Nanobody variants against a DUF192 domain-containing protein

A tryptophan sits on a loop of the target, a DUF192 domain-containing protein, where all three CDRs of the starting nanobody meet it. Every structure here, and every gain or loss in binding, is a computed prediction that no measurement has confirmed.

Target: MGGHPVQAEYAATPEALREGLMHRTALAADAGMLFELGEPDIHCFWMKNTLIPLSIAFIGRDGRIVDIQDMQPRSLEPHCPTAPATQALEMNQGWFARAGVRAGDRVTR

Starting nanobody: QLQLVESGGGLVQAGGSMRLSCAASRNIVDYMVGWHRQAPGKQRELVAKIFFEKTIYADSVKGRFTISRDNTKNTVYLQMNSLKVEDTAVYYCAANEPSVNTSYWGQGTQVTVSS

Folding the sequences together gives this model.
């Protein structure tokens, strides 16, 4: 991710995608979760049952970040990409800013 | 299993209005629900989505179409104003849970806009 390695868990089944990072009380500094969303679409996220502050990077079909949003713990506020995405990466809130990662940056796995 | 049934389609003159309904077989409060359309020979495209208070529209319909929901009736509506011939398509209702990649689809309703 922009030359910064991440330790991401991978979610691709409906059950893993639904659970996400719910109920986690902490994430290691470079740990996160990569969500495989399939077809390009406006895939919205929320922080239901999620206890720690996160940032989400929406990733388009071309492997570039569409946008990055900060999300509040336990909030049901919808977070939706500004353009279709095929993947999303959740990290500790502020991680992308500290790593210098911005919209348009290419994500390599 | 979530079932979605569209209604309200038909023939309308350009410049006219039409309202589509999508009735769900159960509560859809926690679902992202939207409308897609497919014109003959074209790929299916997003028209509008609603999730709680958040609404999203394709650029081609902004200002003309309005998506809304009535949670007491488990129904989502698409109000289409200032219709153009280019809006002619089969309109599909679709729903999915936040973050989840599995979608439920209706069978579609035809909208035909004549000049």
């Amino acid at each position: 991710m922009g030359g910064h390695p991440v330790q991401a868990e991978y979610a691709a089944t409906p059950e893993a995608l639904r659970e996400g990072l719910m109920h986690r009380t902490a994430l290691a500094a470079d740990a996160g979760m990569l969500f495989e969303l399939g077809e390009p679409d406006i895939h919205c996220f929320w922080m239901k049952n999620t206890l720690i502050p996160l940032s989400i990077a929406f990733i388009g079909r071309d492997g570039r970040i569409v946008d990055i949003q900060d999300m509040q713990p336990r909030s049901l506020e919808p977070h939706c990409p500004t353009a279709p995405a095929t993947q999303a990466l959740e990290m500790n809130q502020g991680w992308f800013a500290r790593a210098g990662v911005r919209a348009g940056d290419r994500v390599t796995r | 299993q979530l079932q979605l049934v569209e209604s309200g389609g038909g023939l309308v003159q350009a410049g006219g209005s039409m309202r589509l309904s999508c009735a769900a077989s159960r509560n859809i409060v926690d679902y992202m629900v939207g409308w897609h359309r497919q014109a003959p020979g074209k790929q299916r495209e997003l028209v509008a989505k609603i999730f709680f208070e958040k609404t999203i529209y394709a650029d081609s319909v902004k200002g003309r179409f309005t998506i809304s929901r009535d949670n007491t009736k488990n129904t989502v509506y698409l109000q289409m104003n200032s219709l153009k011939v280019e809006d002619t398509a089969v309109y599909y209702c679709a729903a999915n849970e936040p973050s989840v990649n599995t979608s439920y689809w209706g069978q579609g309703t035809q909208v035909t806009v004549s000049s």

Numbering runs sequentially along each chain. The tryptophan, target W46, touches binder D30 in CDR1, F51 and F52 in CDR2, and P98 in CDR3. Each candidate is made from the incumbent, the best design so far, and compared with it. Changes are always in the binder and carry forward only when a candidate takes over.

Candidate 1 combines D30->I in CDR1 with K49->R in CDR2 and is predicted to bind far worse. D30 forms a salt bridge with target K48, while K49 pairs with target D41 and hydrogen-bonds to the backbone of I42. Isoleucine has no charge, and arginine presents its charge in a different shape. Either could matter, but the candidate has no reliable bound structure to inspect.

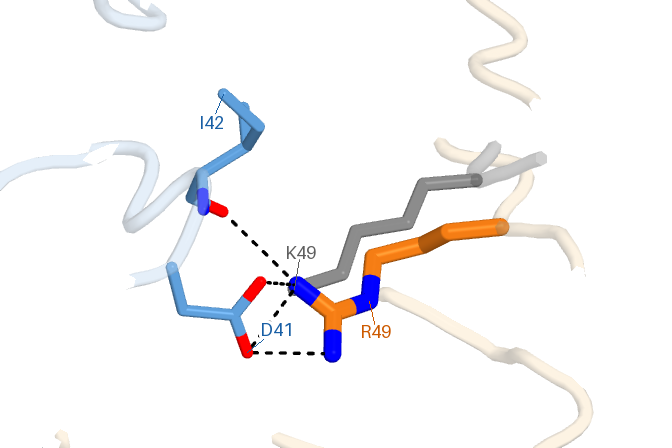
K49->R beside target D41 and I42, with the old side chain gray, the new one orange and target residues blue. Throughout, dashed lines are the polar contacts of just the one model drawn; the text counts only contacts that most of the models share.

Candidate 2 carries I56->R in CDR2 and N101->Y in CDR3, and the predicted effect is strongly negative. I56 rests against target I42 and C80. N101 lies against target L17 and L37 and hydrogen-bonds to the E36 backbone. The new contacts are uncertain, though a charge on a nonpolar patch and a ring in asparagine's space are both plausible costs.

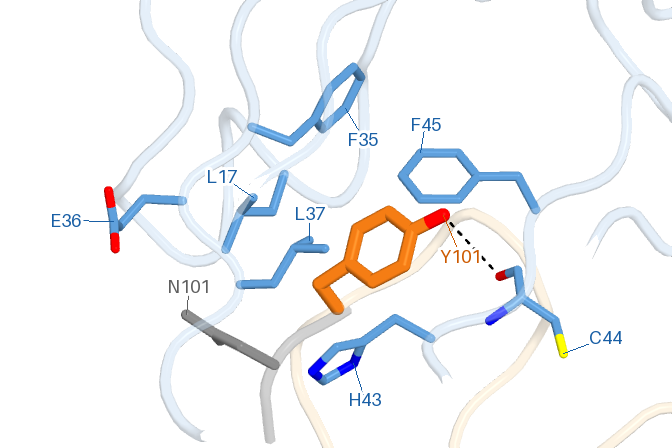
N101->Y among target L17, F35, E36, L37 and H43.

With F51->N in CDR2 and V100->Y in CDR3, candidate 3 is predicted to bind much worse. F51 covers target W46 and P78, and V100 meets the target helix at P14, L17 and R18. No dependable pose emerges. Asparagine probably offers too little nonpolar surface, while tyrosine may crowd the helix.

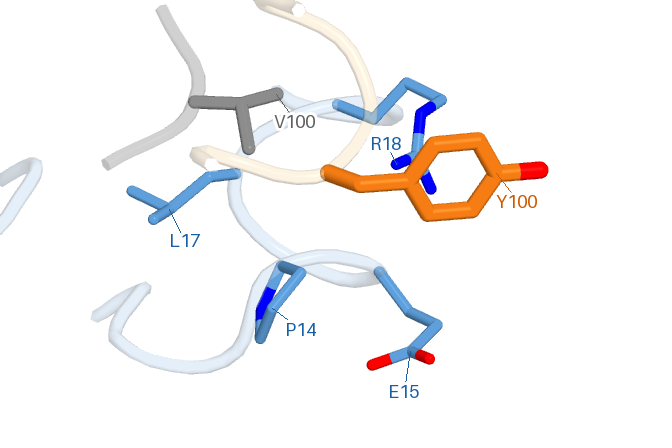
V100->Y laid onto the incumbent's pose, near target P14, E15, L17 and R18.

Candidate 4 makes F52->L and V100->I and is predicted to bind worse. Both side chains stay hydrophobic, yet the binder's placement becomes uncertain. Shape may be the reason: leucine lacks the flat face that F52 sets against target W46 and L76, and isoleucine adds a carbon beside the helix.

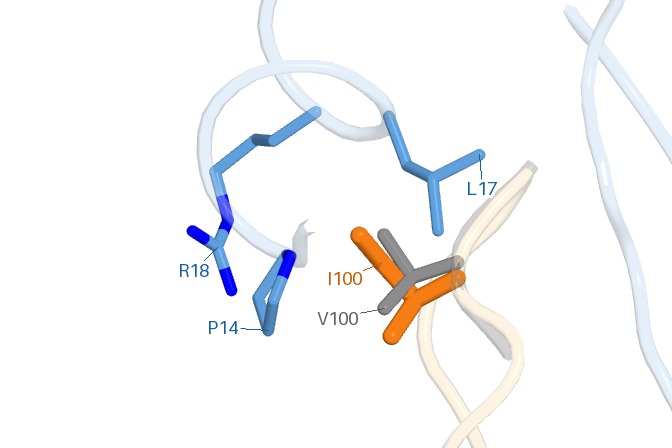
V100->I beside target P14, L17 and R18.

For candidate 5, with K49->R, S99->M and V100->E, the predicted effect is large and negative. In CDR3, S99 nestles against target F35 and F45, hydrogen-bonds to the L17 backbone and pairs its own backbone with that of C44. Methionine may be too long here, and glutamate puts a charge by the helix's nonpolar side chains. The modelled complex is too uncertain to check either idea.

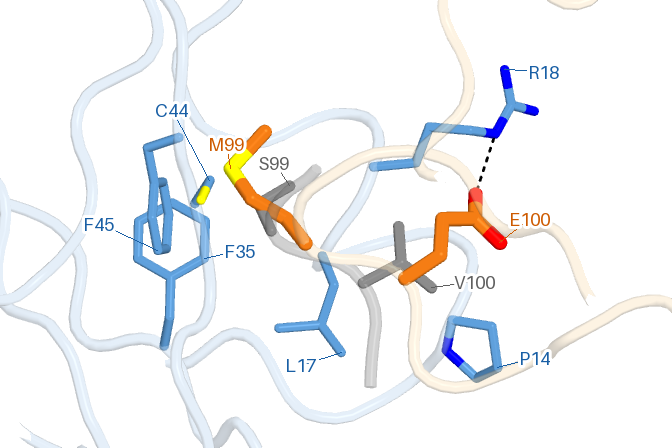
S99->M and V100->E with target P14, L17, R18, F35, C44 and F45.

Candidate 6 pairs D30->E with N96->S in CDR3 and is predicted to bind better. The longer E30 keeps the contact with target W46 and the salt bridge to K48, while S96 gives up a marginal touch on target H43. Elsewhere, binder F51 reaches target C44, binder E53 reaches target P78, and binder N101 hydrogen-bonds to the target's A12 backbone. The interface may settle more closely, though neither change can be credited alone. Both enter the incumbent.

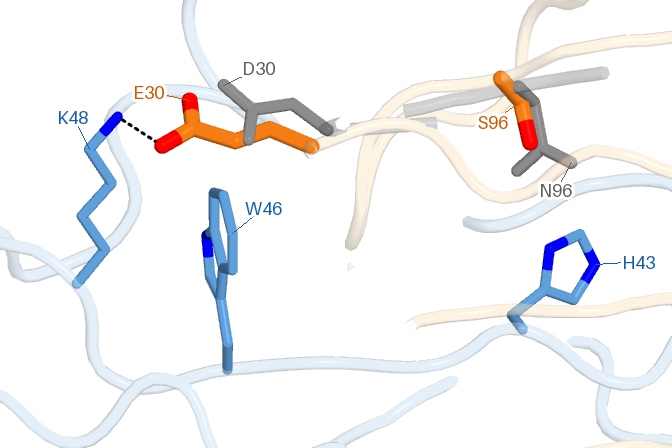
D30->E and N96->S with target H43, W46 and K48.

Candidate 7 introduces E53->M in CDR2 and P98->V in CDR3, with a strongly negative predicted effect. M53 loses hold of target P78, whereas V98 touches target F45 and W46 just as proline does. Binder V100 slips off target L17, and binder N101 loses its bond to target A12, suggesting that proline's rigidity helps position the residues after it.

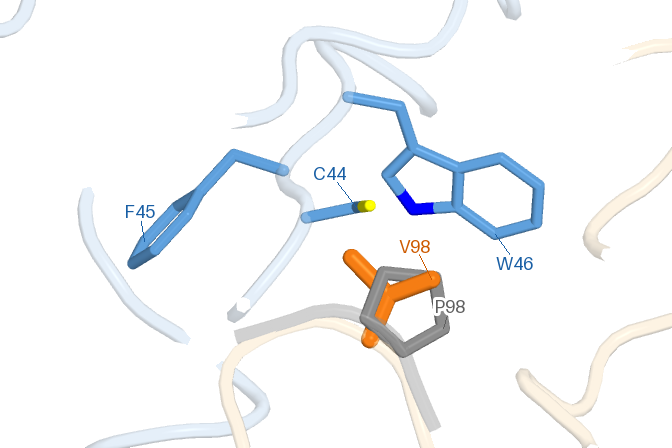
P98->V beside target C44, F45 and W46.

E30->I and N101->I make up candidate 8, which is predicted to bind far worse. Its pose is unresolved, but isoleucine can reproduce neither the E30 salt bridge to target K48 nor the N101 hydrogen bonds to the target backbone at A12 and E36. Added hydrophobic surface seems a poor exchange for these polar links.

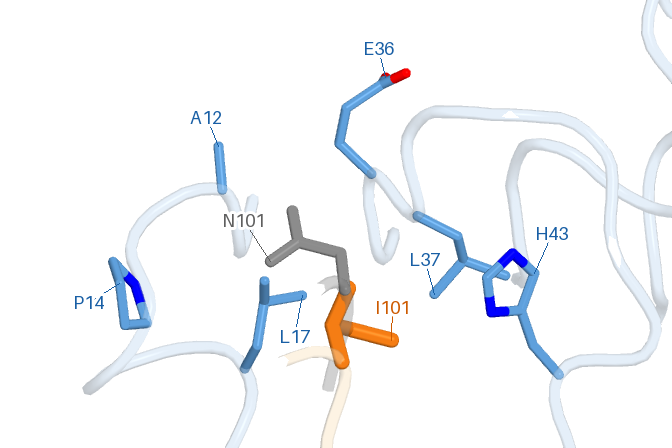
N101->I among target A12, L17, E36 and L37.

Candidate 9 has F52->Y and E53->P, and predicted binding is about the same. F52 lies against target W46, L76 and P78, whereas Y52 only grazes P78. P53 keeps the contact with target P78, and binder P98 loses target F45. The contacts do not explain why these losses cost so little. The incumbent stands.

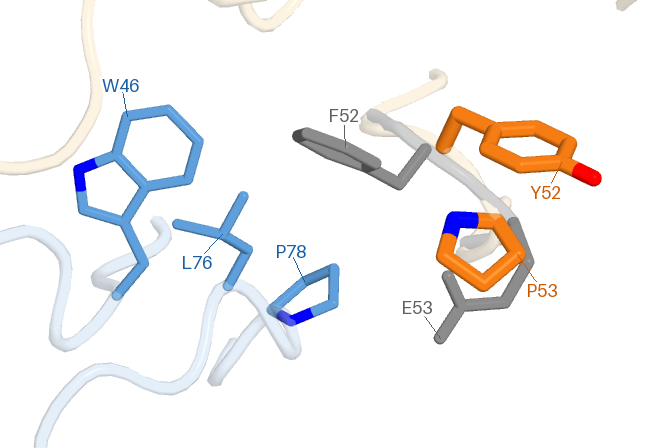
F52->Y and E53->P with target W46, L76 and P78.

Candidate 10 shortens two CDR3 side chains, through E97->D and V100->A, and is predicted to bind much worse. E97 lies along target R18 and forms a salt bridge with it, while V100 covers the same helix. With no trustworthy pose, the likely reading is that aspartate reaches less well, alanine covers too little, or both.

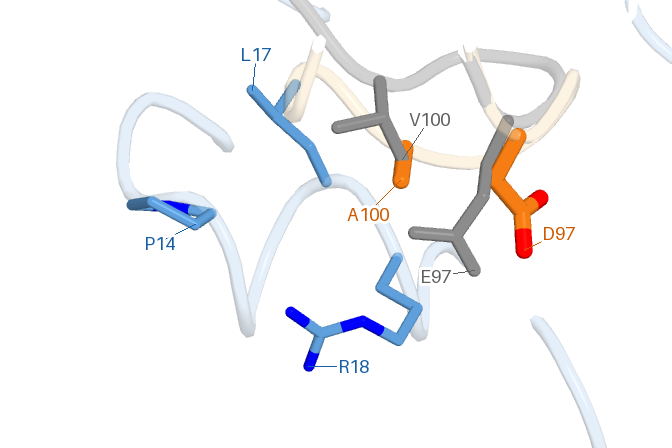
V100->A and E97->D beside target P14, L17 and R18.

Candidate 11 brings together M32->V in CDR1, E53->Y and S99->G, and the predicted effect is positive. V32 still touches target C44, and Y53 spreads over target E77 as well as P78. G99 keeps the backbone pairing with target C44 but sheds serine's other contacts. Binder E30 gains packing against target K48, while binder F52, K54 and I56 lose target W46, C80 and I42, respectively. The broader tyrosine may offset these losses, but its share is not isolated. All three changes carry forward.

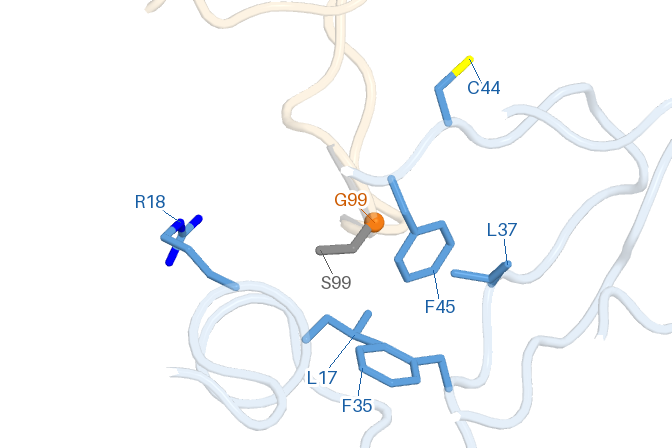
S99->G among target L17, F35, C44 and F45.

In candidate 12, F51->Y and G99->L have a strongly negative predicted effect. Tyrosine adds a hydroxyl where F51 sits against the largely nonpolar target C44, W46 and P78. Leucine adds bulk where the two backbones pair. Either may disturb the fit, and the binder cannot be placed with confidence.

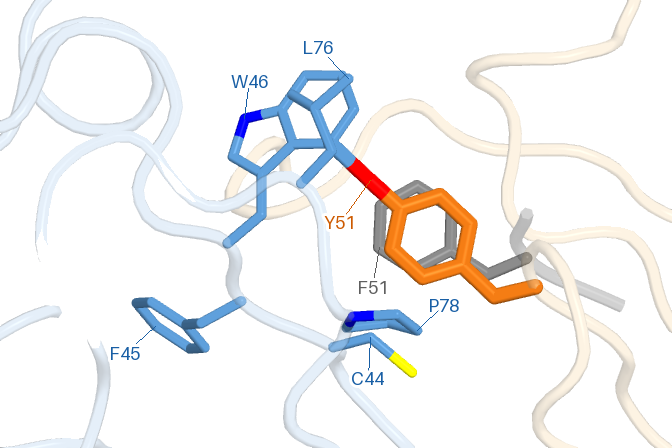
F51->Y beside target C44, W46, L76 and P78.

Candidate 13, with F51->Y, G99->K and V100->A, is predicted to bind far worse. Y51 keeps target C44 and P78 but loses W46. K99 retains the backbone pairing, touches target L17, F35 and F45, and hydrogen-bonds to the R18 backbone. A100 leaves the helix, its backbone bonding to target H43 instead. Binder E30, framework L46 and E97 also lose packing against target K48, I42 and R18, respectively. Lysine may fit only in a shifted interface, so its new contacts need not mean a net gain.

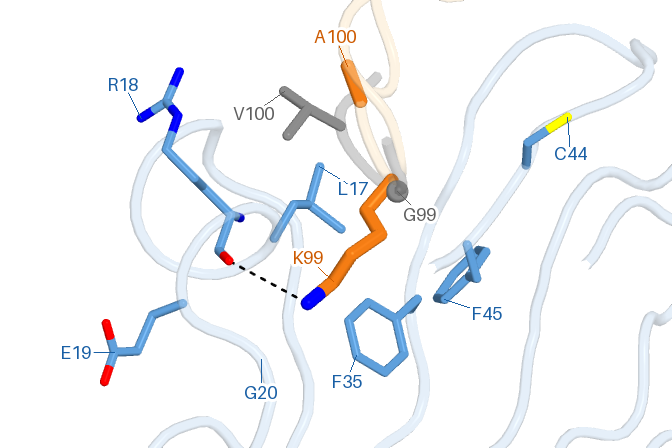
G99->K and V100->A with target L17, R18, F35, C44 and F45.

The changes in candidate 14 are E30->R, F51->Y and I56->P, and their predicted effect is large and negative. Arginine puts a positive charge opposite target K48, tyrosine alters the ring beside target W46, and proline may distort the backbone where I56 meets target C80. No reliable structure is available to tell these possibilities apart.

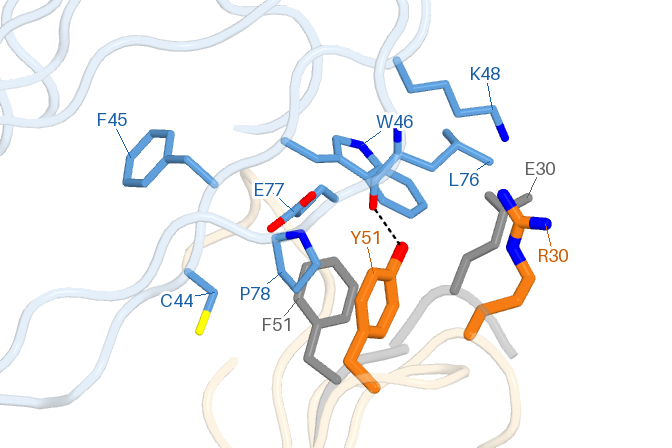
F51->Y and E30->R with target C44, W46, K48 and P78.

Candidate 15 makes G99->S and S103->Y in CDR3 and is predicted to bind better. Serine recovers its hydrogen bond to the target's L17 backbone and its place against F35 and F45. Where S103 has no lasting contact, Y103 reaches target H43 and hydrogen-bonds to D41. Binder F52 and I56 regain target W46 and I42, although binder E30 loses its packing against target K48 and binder N101 its bond to target A12. Both changes plausibly help, and this becomes the incumbent.

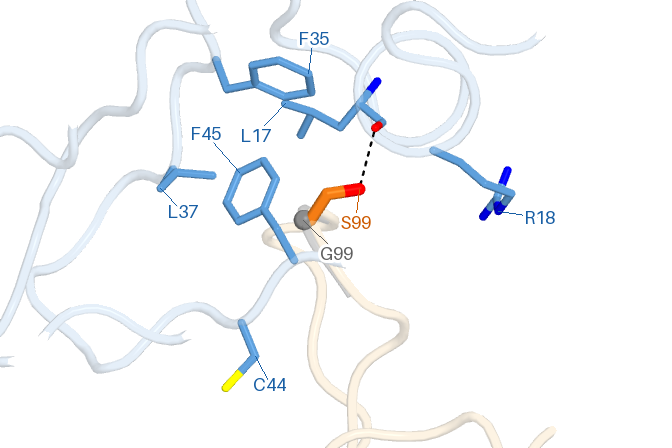
G99->S among target L17, F35, C44 and F45.

With F51->V and K54->R in CDR2, candidate 16 is predicted to bind much worse. Both original residues touch target P78, and F51 also spans target C44 and W46. Valine probably cannot fill the ring's space, but the pose is uncertain and the bulkier arginine may contribute.

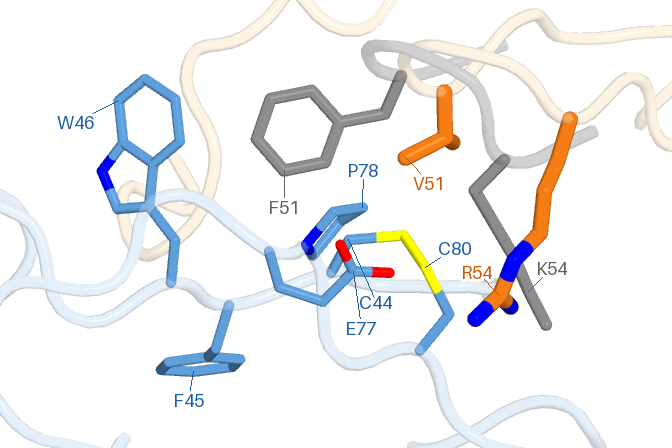
F51->V and K54->R with target C44, W46, P78 and C80.

For candidate 17, carrying F51->Y and P98->T, the predicted effect is strongly negative. F51 and P98 both border target W46. The replacements bring hydroxyls to that nonpolar surface, and threonine may also loosen CDR3. These remain inferences, as no convincing bound arrangement appears.

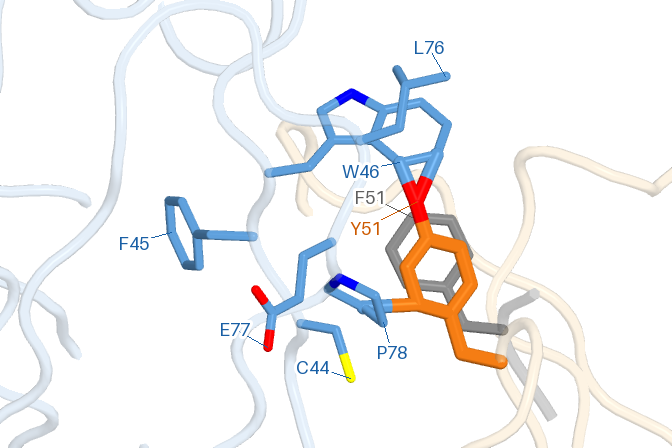
F51->Y near target C44, F45, W46 and P78.

Candidate 18 combines S96->K, S99->A and Y103->S and is predicted to bind worse. K96 only brushes target H43. A99 keeps target F35, F45 and C44 but has no hydroxyl for the L17 backbone, and S103 falls short of target D41 and H43. Binder P98 also loses target F45. Binder E30 again lies against target K48 and binder N101 bonds to target A12, apparently too little to compensate.

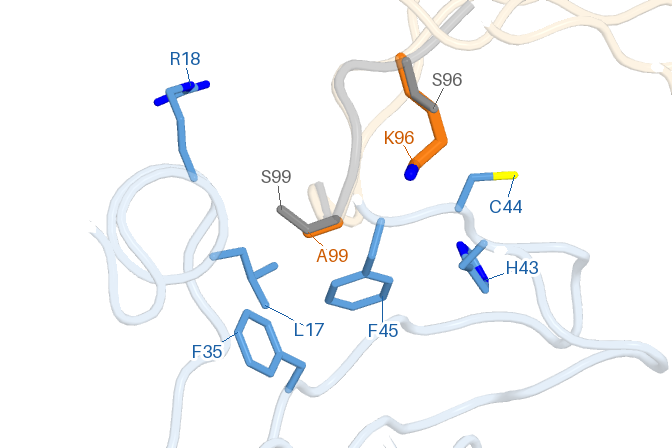
S99->A and S96->K with target L17, F35, H43, C44 and F45.

The best design overall is candidate 15, predicted to bind far better than the start. It carries D30->E, M32->V, E53->Y, N96->S and S103->Y, with position 99 back at serine, and its modelled interface is confident.

Final nanobody: QLQLVESGGGLVQAGGSMRLSCAASRNIVEYVVGWHRQAPGKQRELVAKIFFYKTIYADSVKGRFTISRDNTKNTVYLQMNSLKVEDTAVYYCAASEPSVNTYYWGQGTQVTVSS

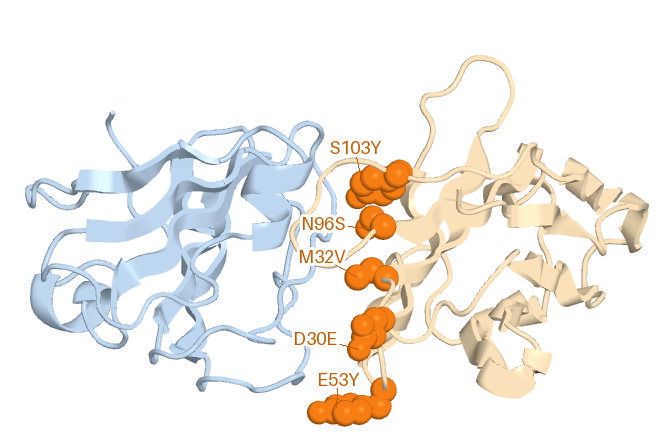
The whole final complex, with the target pale blue, the binder pale orange and side chains that differ from the start as orange spheres.

Against this target, the predictions favor nonpolar cover for the loop surface around W46, C44 and P78. Binder F51 and P98 are central to it, supported by V32, F52 and Y53, with I56 over target I42 and C80. Positions 52 and 53 appear to allow some variation. Around this patch, the favored charges complement the target's: binder E30 for target K48, binder K49 for target D41, and binder E97 for target R18.

In CDR3, the predictions favor a small residue at 99 that pairs with the target's C44 backbone, with serine adding a hydrogen bond of its own. They also favor valine at 100 against the helix, asparagine at 101 to bond with the target backbone, and tyrosine at 103 to reach target D41 and H43. Because the changes come in groups, each preference is an inference. The variants predicted to bind worse argue against replacing F51, even with tyrosine, giving up P98, putting a large side chain at 99, resizing V100, or trading the polar groups at 30 and 101 for hydrophobic bulk.